# Substitutions in a minibinder against a bacterial nickel-responsive regulator

Target, nickel-responsive regulator: MANINEETQRFTVSLPKQLNDILDVKLQRHAYSSRSEYIRDLIREDMIRDEWKEGESELVGVLTLIYDHHQTGLVEKLVSIQHDHHVHVLCTTHVHIDHFNCLETIIIRGVGTRIEQLCNAISGLKGVRFAQLTRTATVPA

Starting binder: GSEEKYIYIPIPYTGADGRERVLELKIPEEEFAEHRRLIELNVEQTKRAVNEFFRRERERRRRRRRR

The predicted pose of the binder on its target:
């Protein structure tokens, strides 16, 4: 593909005060260096959301979870759920953070809806204290 | 050989006690070469998630001490 679309385009936006205040809070919370950077991320997030709704091609997500490894049966359920949802685990990291928390990150390939179902199932397990799915896009950056 | 090799990626975070800490992601070298961009996204998301989790834990500890 030709590399002719690297040019930056400029435009001006007017926002109601309430939305502008919300934007400022989000810039600070997420350490964005500019409004343009945040807007680019919003557009990319919208594109990713559309890809995940359309649901027939294989997509990749990153599931990050933190759980209590002392919870009876939880590890076995985590393995079972991953197997049952027809996804391909590309990479798993497992770290014992402290006395109460194990971190596990899982790069998962599969149909978007199945990956989301897997993450929802894991989030509902007793002993899972944090679960977050990061969705990726197939569109070139 | 055909022995699997690993790349270790450090993830800095602030723990529940407020100390700066590092955990390491262990990724097969072959998978890193094949999925470089996805692994870079994984690193960024892991950092954000771990720090958000421990930020919540620090807040919970402050609330308990007020009782």
């Amino acid at each position: 593909m030709a590399n002719i679309n690297e040019e930056t385009q400029r435009f001006t936006v007017s926002l109601p005060k309430q939305l502008n205040d919300i934007l400022d809070v989000k810039l600070q919370r997420h350490a964005y260096s500019s409004r343009s950077e945040y807007i680019r991320d919003l557009i990319r997030e919208d594109m990713i959301r559309d890809e995940w709704k359309e649901g027939e091609s294989e997509l990749v997500g990153v599931l990050t979870l933190i759980y209590d490894h002392h919870q009876t049966g939880l590890v076995e359920k985590l393995v079972s759920i991953q197997h049952d949802h027809h996804v391909h685990v590309l990479c798993t990291t497992h770290v014992h953070i402290d006395h109460f928390n194990c971190l596990e990150t899982i790069i998962i390939r599969g149909v978007g809806t199945r990956i989301e179902q897997l993450c929802n199932a894991i989030s509902g397990l007793k002993g899972v204290r944090f679960a977050q799915l990061t969705r990726t896009a197939t569109v070139p950056a | 050989g055909s022995e699997e090799k690993y790349i270790y990626i450090p993830i800095p975070y602030t723990g529940a006690d407020g100390r700066e800490r590092v955990l390491e992601l262990k990724i097969p070298e072959e998978e890193f070469a094949e999925h470089r961009r996805l692994i870079e996204l994984n690193v960024e998301q892991t950092k954000r998630a771990v720090n958000e989790f421990f930020r919540r834990e620090r807040e919970r500890r402050r609330r308990r001490r007020r009782r």

Every structure and binding outcome described here is a computational prediction, not a measurement.

## Step 1

The binder is altered by phenylalanine in place of Leu25, arginine in place of Lys26, methionine in place of Phe53 and glutamate in place of Phe54. Its predicted grip on the target is thereby loosened. The first pair lies in the binder's second strand, the other in its helix. Neither version docks convincingly, so contacts offer no explanation, and the starting sequence remains the working design.

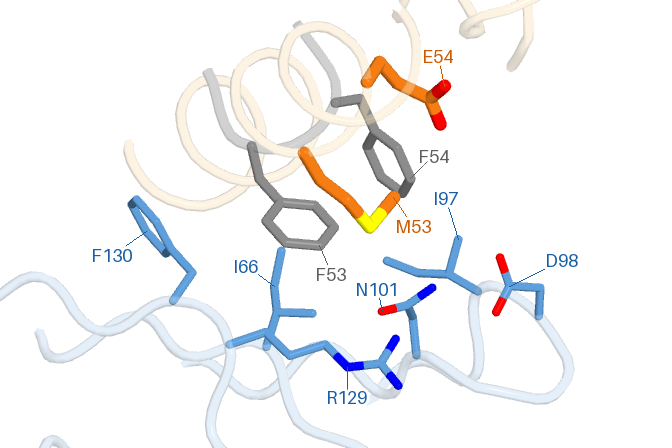
Methionine and glutamate in place of binder Phe53 and Phe54 near target Ile66, Ile97 and Phe130, with old side chains gray, new ones orange and target residues blue. Here and below, any dashes link polar atoms that lie close in one sampled model; the text counts only contacts that most of the models share.

## Step 2

Consider glutamate in place of Ala49. Relative to the working design, predicted affinity is lowered. A small helix residue becomes larger and charged, but with no reliable pose the cause is uncertain. Alanine stays.

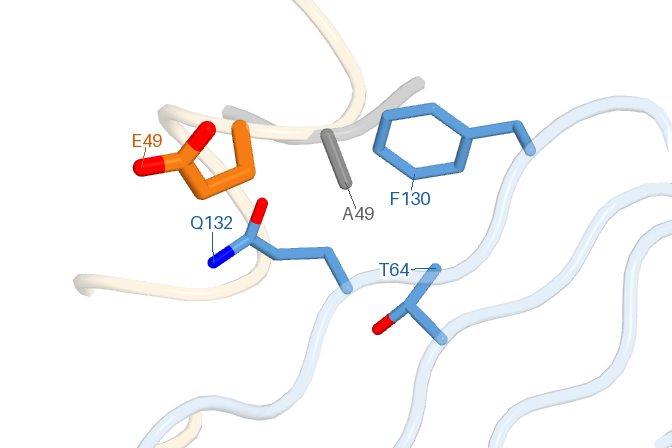
Glutamate in place of binder Ala49, with target Thr64, Phe130 and Gln132.

## Step 3

With tryptophan in place of Glu24, the target is predicted to be engaged about as well as before. The large ring on the second strand leaves the binding mode unresolved and is not adopted.

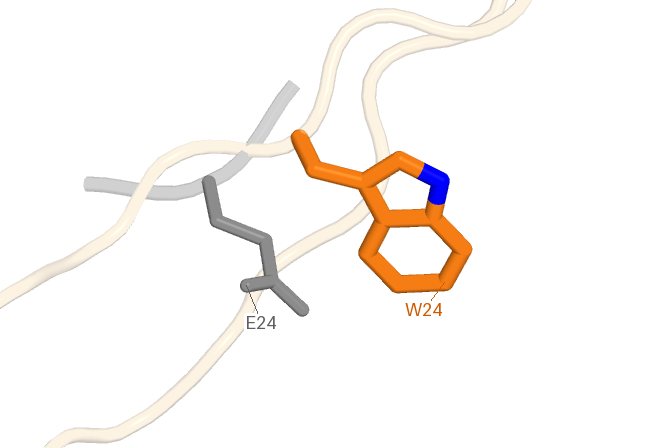
Tryptophan in place of binder Glu24, with no target residue near enough to draw.

## Step 4

With leucine in place of Glu57, the modelled interaction is essentially undisturbed. The leucine, late in the helix, finds no consistent partner on the target. Glutamate is retained.

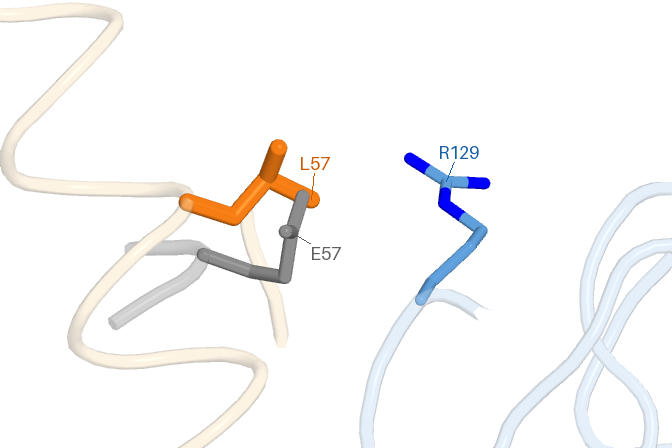
Leucine in place of binder Glu57, with target Arg129.

## Step 5

The variant with alanine in place of Asn42 is predicted to be beneficial. A defined pose emerges, with this helix position against Val62 and Ile107 in the target's strands. A methyl group probably suits that nonpolar patch better than a larger amide needing hydrogen-bond partners. This becomes the working design.

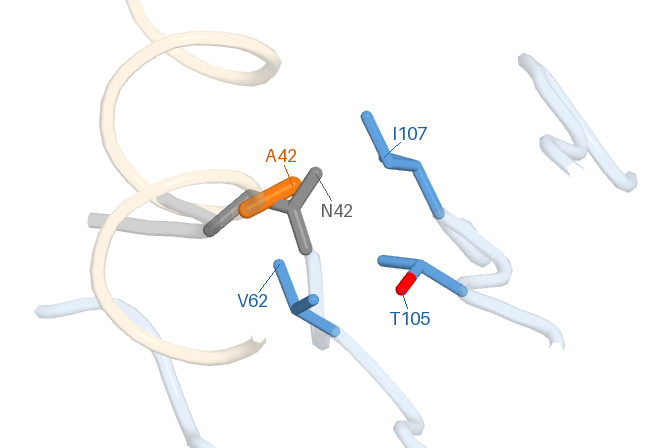
Alanine in place of binder Asn42, with target Val62, Thr105 and Ile107.

## Step 6

The binder receives asparagine in place of both Leu25 and Leu41, serine in place of Ala42 and leucine in place of Phe54. Its predicted grip is greatly loosened, and the set is discarded.

Binder Leu25 had grazed target Thr93, Val95 and Leu103. In the helix, Leu41 met target Thr136, Ala42 met target Val62 and Ile107, and Phe54 met target Ile97. The pose now becomes uncertain, plausibly because polar groups enter a nonpolar face, though no single substitution can be blamed.

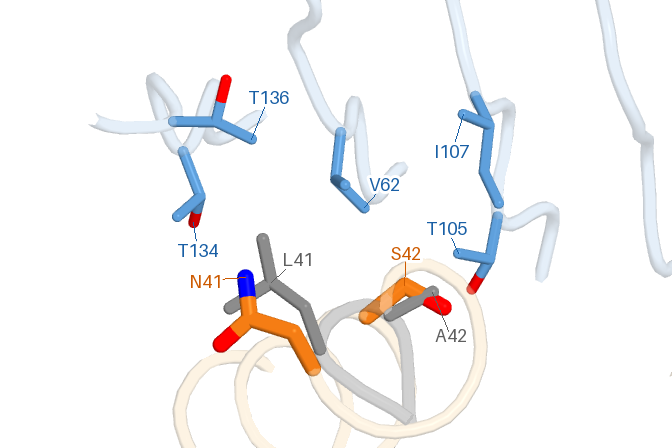
Serine and asparagine in place of binder Ala42 and Leu41, overlaid on the earlier pose near target Val62, Ile107 and Thr136.

## Step 7

Consider phenylalanine in place of Ala49. Predicted affinity falls sharply, and alanine is kept. Its methyl group rests against target Thr64 and Phe130, whereas the ring yields no dependable pose. Since glutamate also fared worse here, limited room is a likely explanation.

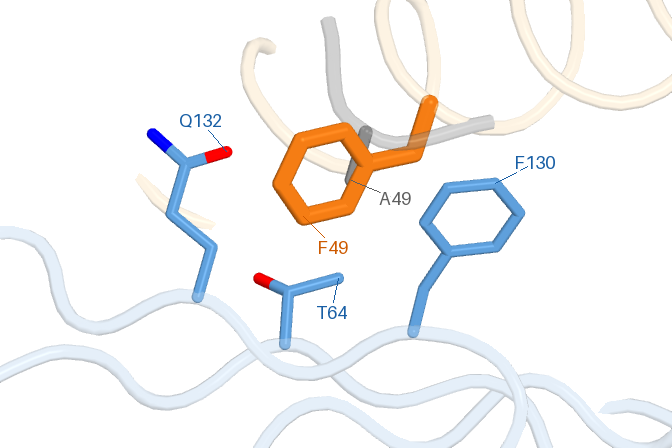
Phenylalanine in place of binder Ala49, with target Thr64, Phe130 and Gln132.

## Step 8

With methionine in place of Phe53, the target is predicted to be engaged far less well. The original ring lies against target Ile66, Asn101, Arg129 and Phe130; without it, docking is unresolved. A flexible chain, although nonpolar, may be unable to replace that broad, flat surface. Phe53 stays.

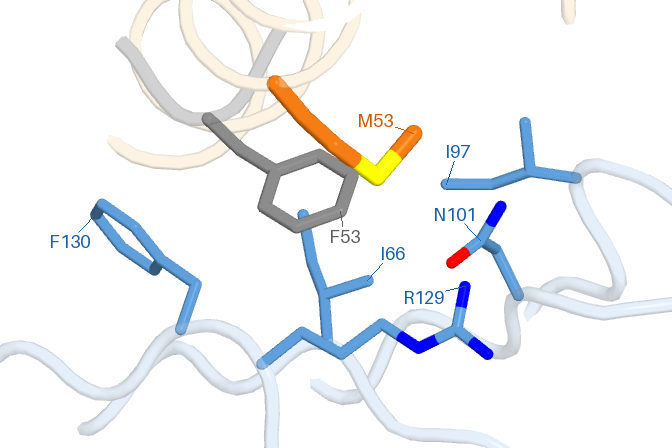
Methionine in place of binder Phe53, with target Ile66, Asn101, Arg129 and Phe130.

## Step 9

Owing to valine in place of Phe53, the modelled interaction is severely undermined. The defined pose is again lost and the variant dropped. Valine is short and poorly suited to helices, but together with methionine it suggests that this site needs the ring's size and shape.

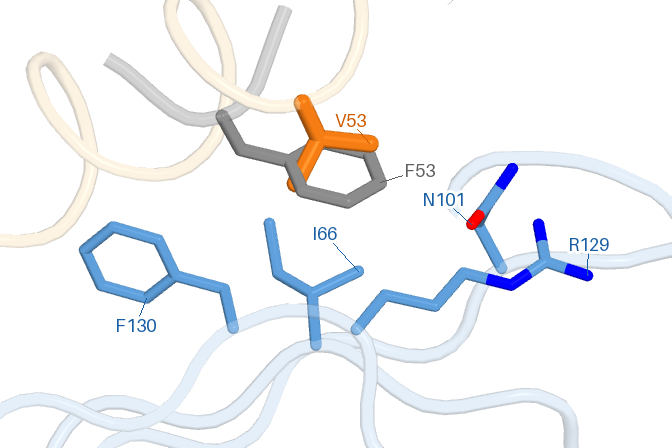
Valine in place of binder Phe53, with target Ile66, Asn101, Arg129 and Phe130.

## Step 10

The variant with aspartate in place of Glu31, glycine in place of Leu38, glutamine in place of Thr46 and arginine in place of Phe54 is predicted to be strongly detrimental. It has no reliable pose and is set aside.

In the working design, Glu31 touches target Cys91, Leu38 covers target Val60 and Ile107, and Phe54 meets target Ile97. Binder Thr46 contacts target Leu103 and hydrogen-bonds to target Thr105. Lost nonpolar surface, crowding or a glycine-weakened helix could each contribute.

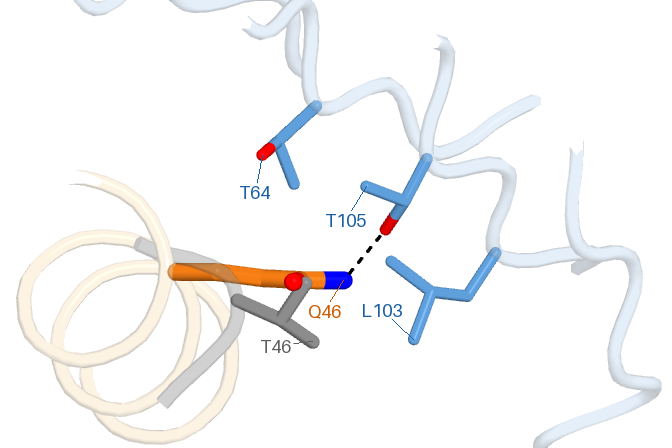
Glutamine in place of binder Thr46, with target Thr64, Leu103 and Thr105.

## Step 11

The helix is altered by aspartate in place of Glu31, serine in place of Gln45, leucine in place of Arg48 and leucine in place of Val50. The predicted grip is thereby tightened, and all are carried forward.

Binder Leu50 keeps valine's contact with target Leu103 and also reaches target Ile97, a possible but unisolated source of the gain. Binder Ser45 preserves the hydrogen bond to target Thr134 without glutamine's packing. Binder Asp31 still touches target Cys91, and position 48 has no steady partner either way. Elsewhere, binder Tyr13 and Ala42 lose target Ile97 and Val62, respectively.

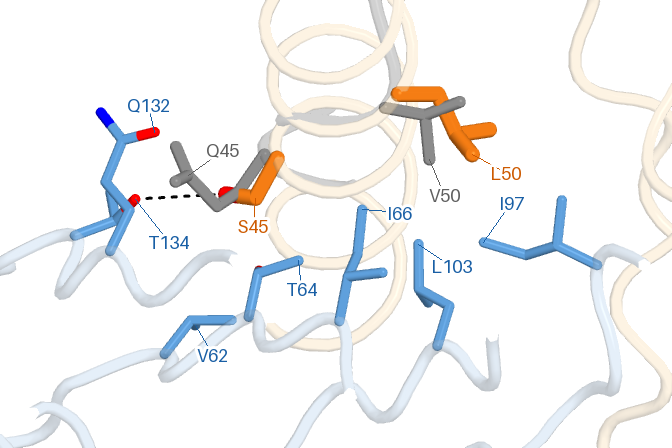
Serine and leucine in place of binder Gln45 and Val50, with target Ile97, Leu103 and Thr134.

## Step 12

Consider valine in place of Leu23. Predicted affinity is raised, giving a new working design. Either side chain on this strand meets target Val95, while binder Ala42 regains target Val62. Valine's compactness and preference for strands may help the binder settle.

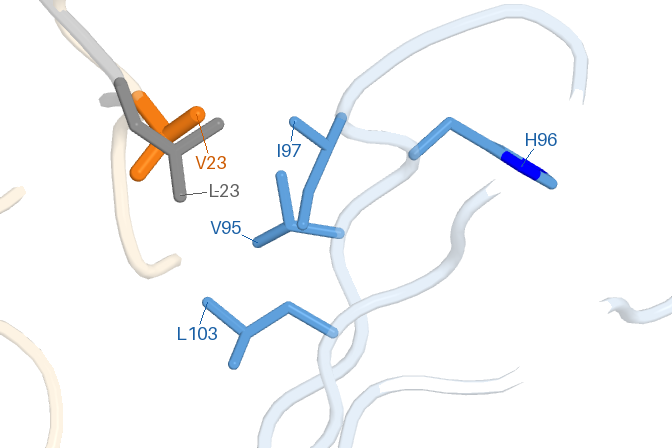
Valine in place of binder Leu23, with target Val95, Ile97 and Leu103.

## Step 13

With glutamate in place of Leu25, methionine in place of Leu38, arginine in place of Glu52 and aspartate in place of Glu57, predicted engagement is far worse. None is kept.

Binder Glu25 hydrogen-bonds to target Thr93 but puts charge where leucine brushed nonpolar target Val95 and Leu103. The shorter binder Asp57 loses a salt bridge to target Arg129. Either might outweigh the hydrogen bond that binder Arg52 adds to target Gln132 while still touching target Phe130. Binder Met38 retains leucine's partners.

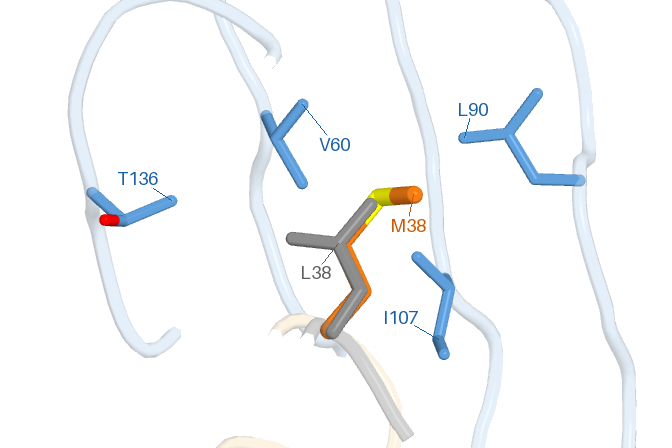
Methionine in place of binder Leu38, with target Val60, Leu90 and Ile107.

## Step 14

Due to methionine in place of both Asp31 and Leu41, isoleucine in place of Leu38 and arginine in place of Phe54, the modelled interaction is badly undermined. The working design stands.

Binder Met31 turns a light touch on target Leu90 and Cys91 into fuller contact, adding target Ile107, and binder Ile38 keeps leucine's partners. However, binder Met41 trades target Val62 and Thr134 for Thr136, and binder Arg54 abandons target Ile97. Binder Phe53 gains Ile97 but loses Phe130 on the target, while binder Ile27 and His35 lose target Thr93 and Leu90. These scattered losses suggest a poorer overall fit.

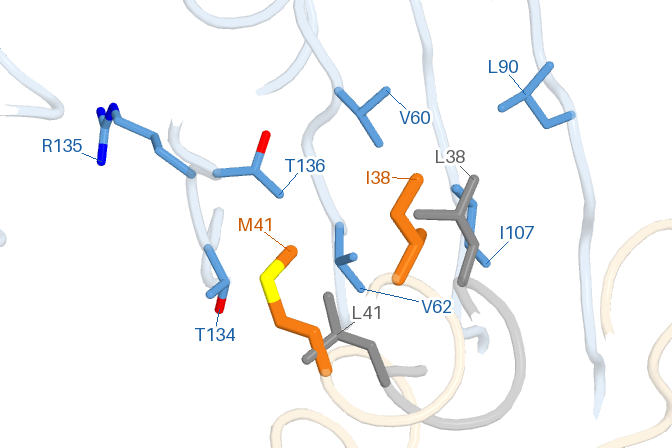
Isoleucine and methionine in place of binder Leu38 and Leu41, with target Val60, Val62, Ile107 and Thr136.

## Step 15

The variant with valine in place of Ile27 is predicted to be inconsequential. Isoleucine on this strand rests on target Thr93, whereas valine only skims target Cys91 and Thr93. The extra carbon apparently matters little, and Ile27 stays.

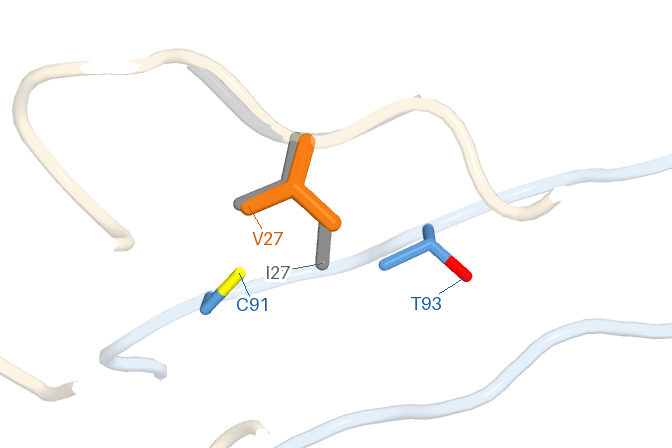
Valine in place of binder Ile27, with target Cys91 and Thr93.

## Step 16

The binder is altered by valine in place of Ile7, proline in place of Glu20, glutamine in place of Ser45 and alanine in place of Thr46. Its predicted grip is thereby tightened, and the set is adopted.

Strand positions 7 and 20 have no steady target contact before or after. The restored Gln45 both hydrogen-bonds to and lies against target Thr134. Binder Ala46 keeps target Leu103 but gives up the hydrogen bond to target Thr105. Binder Leu25 settles onto target Val95, Ala42 moves from target Val62 and Ile107 to Thr105, and Ala49 loses target Thr64. The helix may seat differently over the smaller residue, but the contributions cannot be separated.

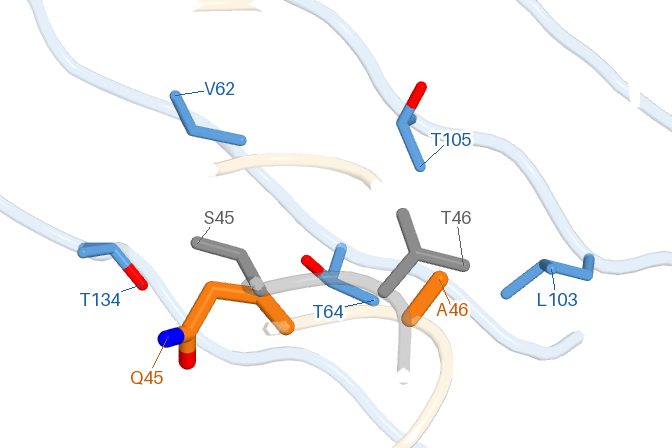
Alanine and glutamine in place of binder Thr46 and Ser45, with target Leu103, Thr105 and Thr134.

## The final design and what the predictions favor

The design from step 16 is the best overall, with a confidently modelled interface and far better predicted binding than the start.

Final binder: GSEEKYVYIPIPYTGADGRPRVVELKIPEEDFAEHRRLIELAVEQAKLALNEFFRRERERRRRRRRR

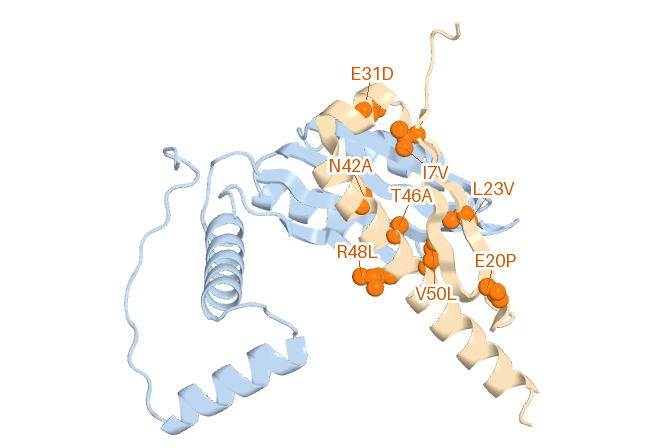
The final complex, with the target pale blue, the binder pale orange and side chains that differ from the start as orange spheres.

The predictions favor a largely nonpolar helix face laid across the target's strands. Small residues suit its center: binder Ala42, Ala46 and Ala49 meet target Thr105, Leu103 and Phe130, respectively. Larger aliphatic residues flank them, with binder Leu38 on target Val60 and Ile107, Leu41 on target Val62 and Thr134, and Leu50 on target Ile97 and Leu103. Binder Phe53 supplies a ring against target Ile66, Asn101 and Arg129, and Phe54 covers target Ile97. The support for positions 42, 49 and 53 is the most direct, because each was varied alone.

Binder Gln45 adds a hydrogen bond to target Thr134, while His35 and Ile39 meet target Leu90 and Cys91. The binder's second strand extends the nonpolar surface, with Val23 and Leu25 on target Val95 and Ile27 on target Thr93.

The predictions argue against asparagine at binder position 42, bulk at 49 and loss of the ring at 53. Less certainly, since these changes came in groups, they disfavor replacing Phe54, putting glycine at 38 or placing polar residues at 25 and 41.